Q: The target is the organic hydroperoxide resistance transcriptional regulator from Alphaproteobacteria: MTKADTPSPEELMKLDNFLCFAIYSANHAFTRVYKPLLDELDLTYPQYLVMVVLWEKDDQTVGSLGEKLFLESSTLTPMLKRLEAIGYISRIRDRADERQVRVRLTETGRALKAKASTVPCGILDATGMQPAEIGRLKQEIVALRASLLR

The starting design is a 64-residue minibinder: LGQLKFFLRFALRMRNQTTDPKDRAYYSDKIEEVKEMLRDEAPWYGFDAEEEIRRIEEEEAAAQ

Backbone model:
Amino acid sequence: MTKADTPSPEELMKLDNFLCFAIYSANHAFTRVYKPLLDELDLTYPQYLVMVVLWEKDDQTVGSLGEKLFLESSTLTPMLKRLEAIGYISRIRDRADERQVRVRLTETGRALKAKASTVPCGILDATGMQPAEIGRLKQEIVALRASLLR
Amino acid sequence: LGQLKFFLRFALRMRNQTTDPKDRAYYSDKIEEVKEMLRDEAPWYGFDAEEEIRRIEEEEAAAQ
Repeated sequence: MTKADTPSPEELMKLDNFLCFAIYSANHAFTRVYKPLLDELDLTYPQYLVMVVLWEKDDQTVGSLGEKLFLESSTLTPMLKRLEAIGYISRIRDRADERQVRVRLTETGRALKAKASTVPCGILDATGMQPAEIGRLKQEIVALRASLLR
Repeated sequence: LGQLKFFLRFALRMRNQTTDPKDRAYYSDKIEEVKEMLRDEAPWYGFDAEEEIRRIEEEEAAAQ
């Protein structure tokens, strides 16, 4: 039973027709665009997102970072250890609740923000999209994410 | 990591199951594309890409 718009069973098994692969590979393409910009900062893409969150509001728990980045603590912990080893953050036990770990910028981590100021423009240029197009795409992706997380 | 491993297993399995040279070439290209993604992401997330690739290739060869 085939309509003009319905792909064949064989086409449905092609990886390029998987929505999840399309989304994953698009996200991976961002990381390749980010890589030359972030290498100058000694950051990977996920580490950069952690720094962005801390530059906006320093001194957050690991749990708060995970919520903002949609990452589990088991994924975050190795990244935070590497950021600490580089010298951009420190991880300390929360004084009010010793079960929690707080993440704070070091002086070097705070100073890095100025060097990172050109990254957003470089990424915007790479998309080749107008602001309205970016807004519509973002809305669709956020709606999809909300649906998948129900 | 799990999603990339799924894509690699899937592409390997599909290549093993098809005899059409064009489809085999397609899946060979996808296999290399996914391997490259694994290699790019390994230092970000702390896994060993070559070990993961080897394990999956061995598993799919044994299932063939």

How does it sit?

A: Every structure and binding outcome here comes from computation, not experiment. On the binder's first helix, Q3, L4, F7, F10 and M14 cover a largely hydrophobic target patch formed by M13, L15, F18, C20, F21 and Y24. Its second helix runs from target K14 and D16, past H28 and R32, to P46 and T75, mixing polar bonds with packing.

Q: After M37S, does binding go down?

A: Yes, predicted binding drops sharply. Binder M37, on the second helix, lies against target F21, S25 and H28. With serine, no reliable bound arrangement emerges, probably because it is too short and polar to fill that space.

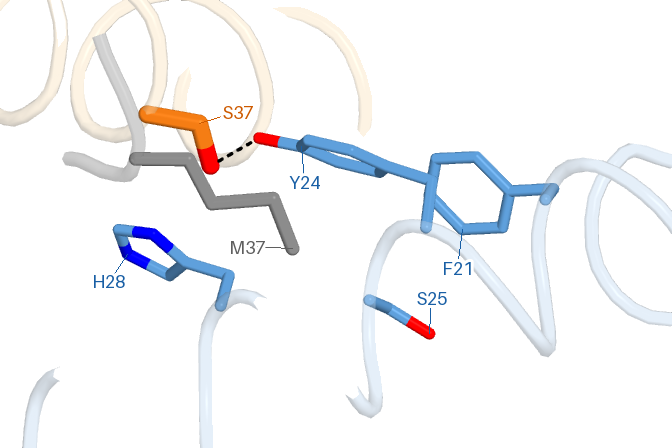
M37S beside target F21, Y24, S25 and H28, with the old side chain gray, the new one orange and target residues blue. Throughout, dashed lines are the polar contacts of just the one model drawn; the discussion ignores those that don't recur across predictions.

Q: Does the I56V variant hold on as well as before?

A: Yes, about as well in the prediction. Neither residue makes lasting target contact from this spot on the binder's third helix. The starting design remains the running best.

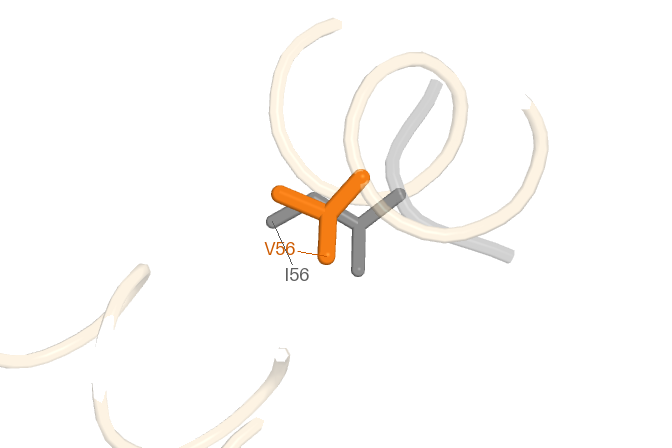
I56V, with no target residue near enough to draw.

Q: Might K30S be expected to bind more poorly?

A: Yes, poorer binding is expected. Binder K30, on the second helix, rests on target L15 and forms a salt bridge with D16. Serine loses the bridge and only grazes L15. Binder Y27 gains packing on target K14, apparently too little to compensate.

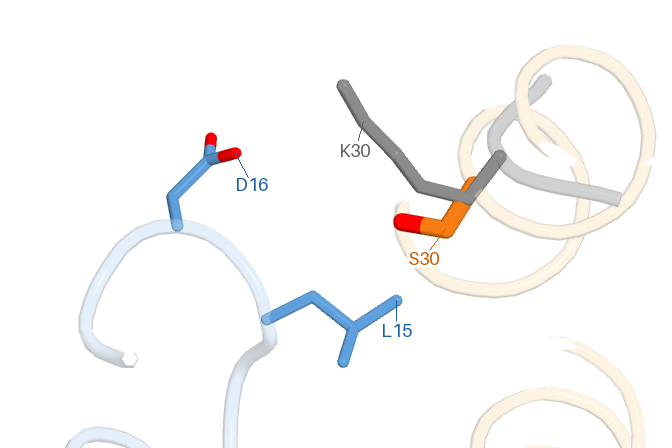
K30S with target L15 and D16.

Q: How does Y45L compare with the running best?

A: Its predicted affinity falls short. Binder Y45, late in the second helix, packs against target P46 and T75. Leucine seems to lack the reach and keeps no stable contact, although binder V34 now meets target F21.

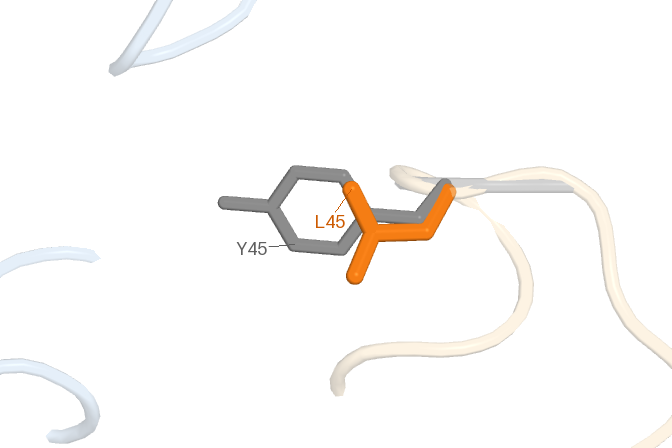
Y45L, with the old binder overlaid on the new pose and no target residue near enough to draw.

Q: What's the verdict on K30A?

A: Unfavorable, with much weaker predicted binding and no dependable docking. Like serine, alanine lacks the length and charge to pair with target D16, which suggests why lysine suits the site. The contacts don't explain why alanine fares worse than serine.

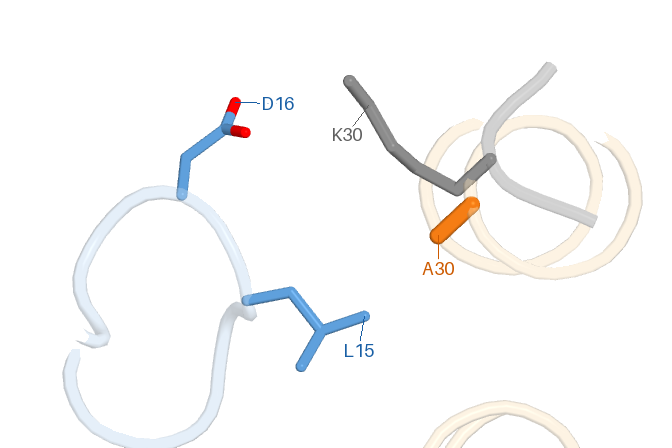
K30A with target L15 and D16.

Q: Is Y26W likely to gain or lose affinity?

A: It is predicted to lose a great deal. Binder Y26, on the second helix, packs on target K14 and D16 and hydrogen-bonds to D16 and the backbone of L15 and D16. Tryptophan yields no convincing complex. It is bulkier and has no hydroxyl, so it probably cannot reproduce those bonds.

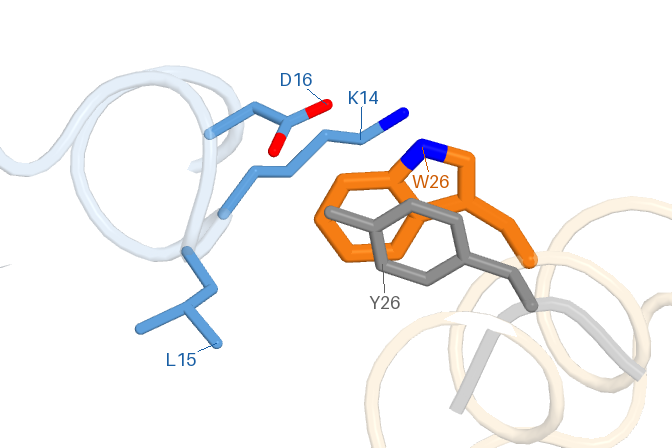
Y26W with target K14, L15 and D16.

Q: Does binding go down after K22E+D40E?

A: No, predicted binding goes up, and this becomes the running best. Both sit on the binder's second helix, where position 22 has no regular target contact before or after. E40, like D40, packs against and hydrogen-bonds to target H28 and forms a salt bridge with R32. Its extra length may ease that geometry, but neither substitution can be credited alone.

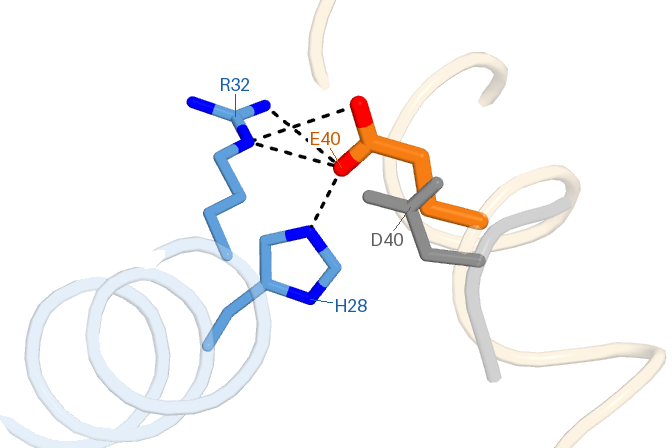
D40E with target H28 and R32.

Q: With Q3P added, does the binder hold on as well?

A: Yes, and even better by prediction, so P3 is carried forward. It packs on target Y24 as glutamine did, and binder V34 gains contact with target F21. Proline is often tolerated in a helix's first turn, and its nonpolar ring may suit the tyrosine.

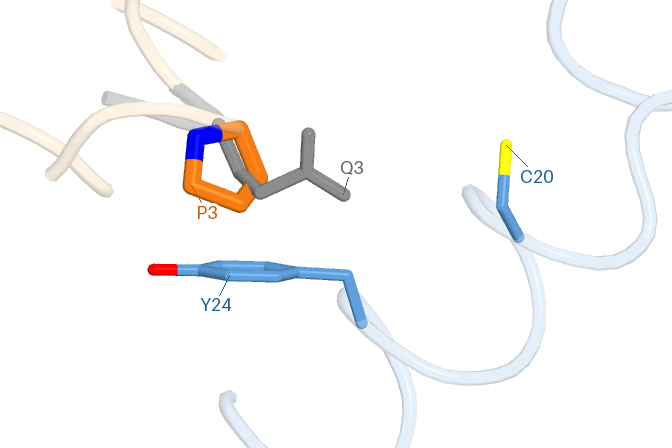
Q3P with target C20 and Y24.

Q: Might Y26Q bind more poorly?

A: Yes, it is expected to. Glutamine only brushes target K14 and loses the hydrogen bonds to L15 and D16, though binder K30 picks up target F21. Taken with Y26W, this suggests the site needs tyrosine's particular combination of ring and hydroxyl.

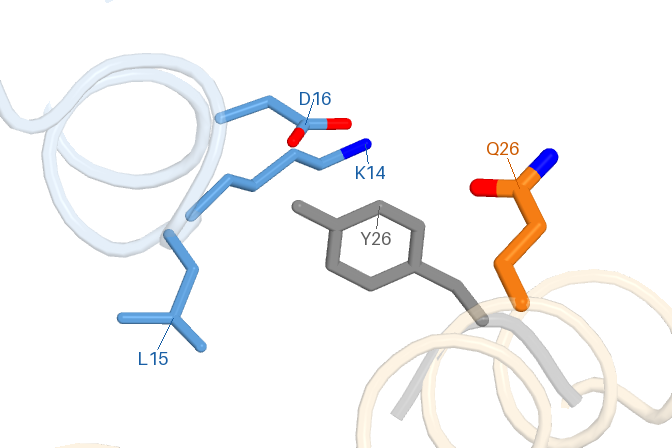
Y26Q with target K14, L15 and D16.

Q: How does F7H compare with the running best?

A: It falls far short in predicted affinity. Binder F7, on the first helix, nestles among target L15, C20, F21 and Y24. Histidine leaves the binding arrangement uncertain, plausibly because a smaller, polar ring suits this hydrophobic hollow poorly.

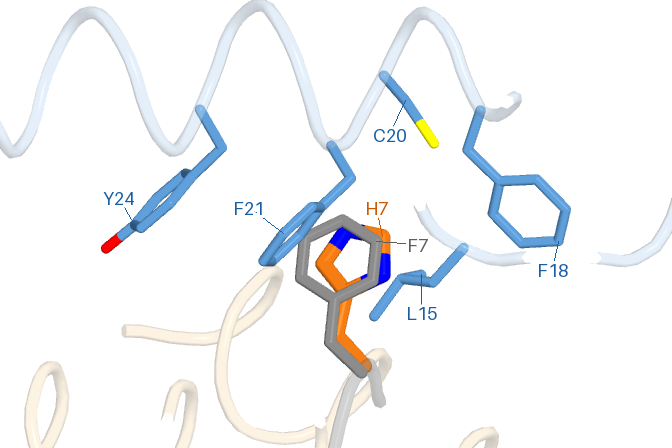
F7H with target L15, F18, C20, F21 and Y24.

Q: What's the verdict on E41K+Y45H?

A: Strongly unfavorable for predicted binding, with no trustworthy pose. Binder E41, on the second helix, packs against and hydrogen-bonds to target Y24 and H28, while binder Y45 by now covers target P46, T75 and M79. Lysine reverses the charge and histidine shrinks the ring; either or both could be responsible.

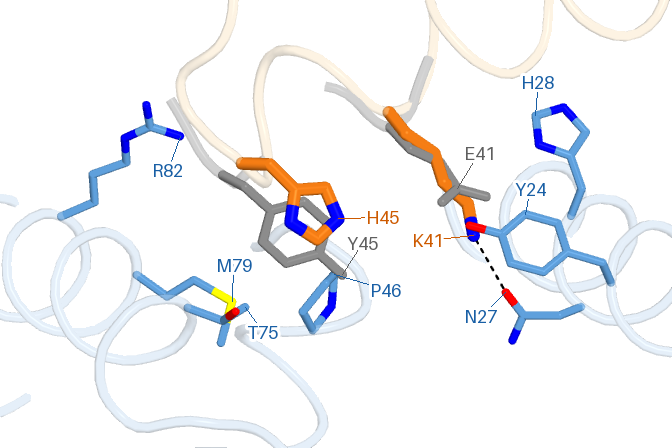
E41K+Y45H with target Y24, N27, H28, P46, T75, M79 and R82.

Q: Is F10H likely to gain or lose affinity?

A: It is predicted to gain, and it becomes the running best. Binder F10, on the first helix, packs on target M13, L15 and F18. Histidine keeps L15 and F18 and trades packing on M13 for a hydrogen bond to its backbone, while binder V34 loses target F21. The new bond may be why a polar ring works here, unlike at binder position 7.

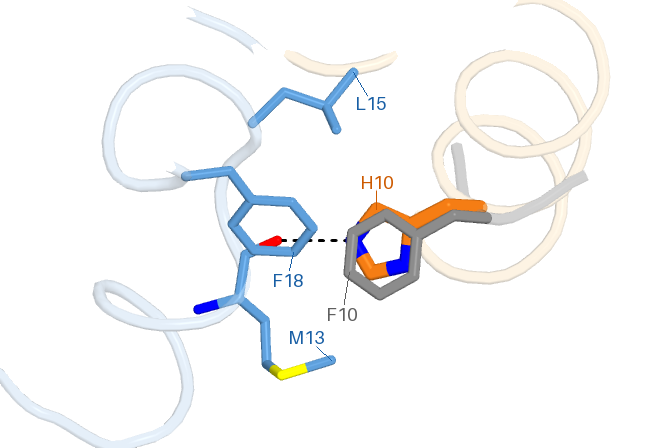
F10H with target M13, L15 and F18.

Q: After F7W, does binding go down?

A: Yes, steeply in the prediction. Tryptophan still touches target L15, C20, F21 and Y24. Binder V34 and M37 gain target F21 and S25 respectively, and binder Y27 loses target K14. These shifts don't readily explain so large a drop, but together with F7H it suggests a hollow sized for phenylalanine.

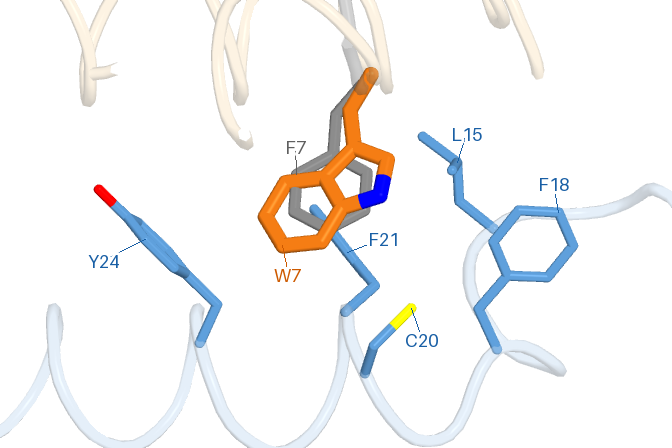
F7W with target L15, F18, C20, F21 and Y24.

Q: On the current running best, does Y45L hold on as well?

A: No, it is again predicted to hold less well. Leucine gives up target P46, T75 and M79, although binder M37 gains target S25. Seeing this in both backgrounds supports a need for the long aromatic side chain.

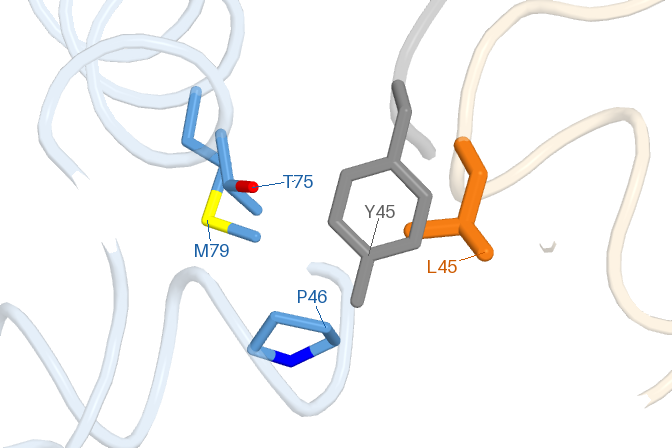
Y45L with target P46, T75 and M79.

Q: Might L4I+Y27R bind more poorly?

A: Yes, much poorer binding is expected. Binder I4 still packs on target Y24. Binder R27 keeps tyrosine's contact with target K14 and adds a hydrogen bond to the M13 backbone. Around it, however, binder D23 loses its salt bridge to K14, M14 leaves target M13, and Y26 loses its bond to the target L15 backbone. Binder K30 gains target F21, but binder D20 and D23 now sit near the like-charged target E10. This rearrangement may be the cost, though it cannot be pinned on either substitution.

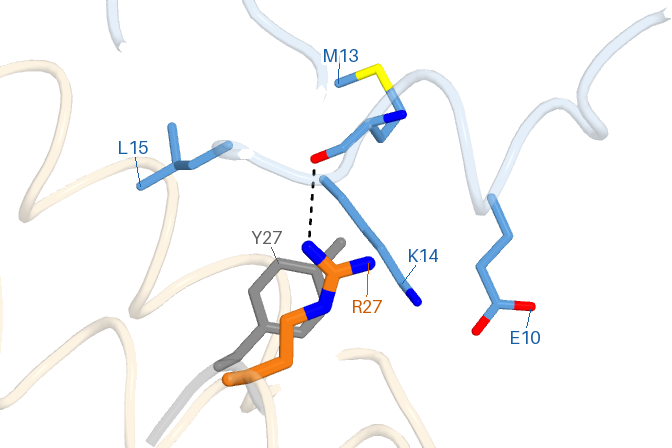
Y27R with target E10, M13, K14 and L15.

Q: How does E40T+W44T compare with the running best?

A: Its predicted affinity is far lower. Binder T40 still touches target H28 but loses the hydrogen bond and the salt bridge to R32. Binder W44 spreads over target T31, T44, Y45 and P46, with a backbone hydrogen bond to R82; threonine keeps only target T44 and P46. Binder M37 gains target S25. Lost charge and lost surface probably both matter, but their shares are unknown.

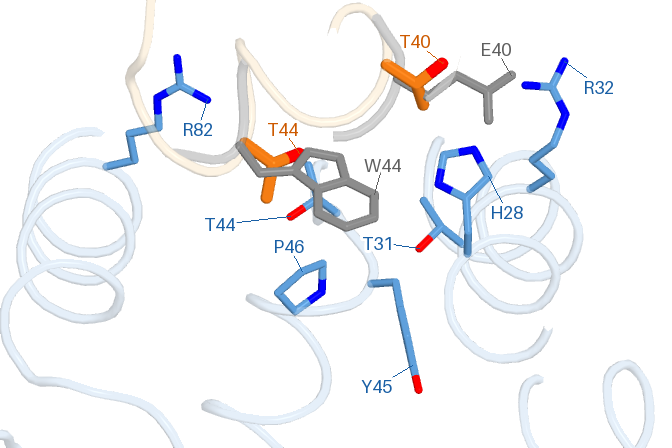
E40T+W44T with target H28, T31, R32, T44, Y45, P46 and R82.

Q: What's the verdict on L4Y?

A: Unfavorable, with much weaker predicted binding. Binder L4, on the first helix, packs on target Y24, which tyrosine scarcely reaches. Binder E41 loses its packing and hydrogen bond with Y24, and M37 moves from target F21 to Y24, while binder F6 and V34 gain target F18 and F21 respectively. The larger ring seems to unsettle the fit around Y24.

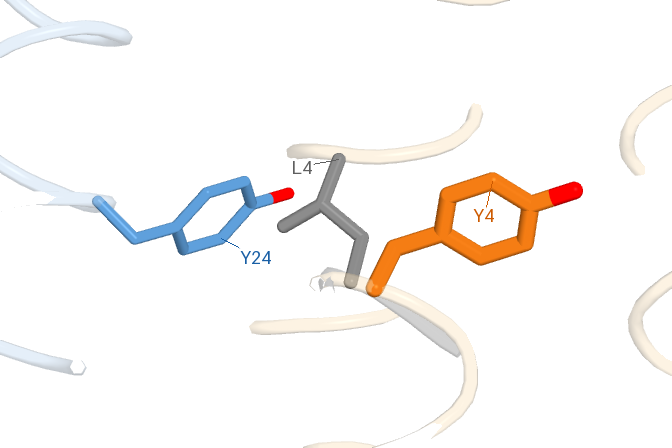
L4Y with target Y24.

Q: Which design is best overall?

A: The one carrying Q3P+F10H+K22E+D40E, which is predicted to bind far better than the start, with a confidently modelled interface: LGPLKFFLRHALRMRNQTTDPEDRAYYSDKIEEVKEMLREEAPWYGFDAEEEIRRIEEEEAAAQ

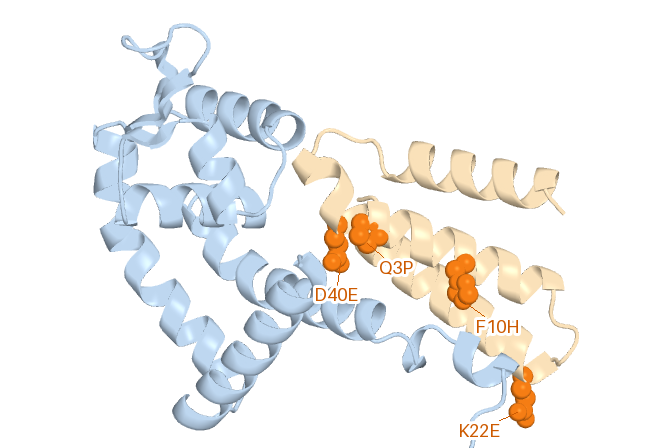
The final complex, with the target pale blue, the binder pale orange and side chains that differ from the start as orange spheres.

Q: What does this target want from a binder?

A: On the binder's first helix, the predictions favor phenylalanine at 7 in the hollow of target L15, C20, F21 and Y24, proline at 3 and leucine at 4 against Y24, and histidine at 10 bonding to the target M13 backbone.

On the second helix, they favor tyrosine at 26 and lysine at 30 for target D16, and methionine at 37 over target F21 and H28. Large aromatics at 44 and 45 cover the area around target P46, and glutamates at 40 and 41 serve target R32, H28 and Y24, though the evidence for 40, 41 and 44 comes from paired substitutions.

They disfavor shortening binder residues 30, 37 or 45, enlarging 4, 7 or 26, putting a polar ring at 7, and giving up the hydrogen bonds made by 26.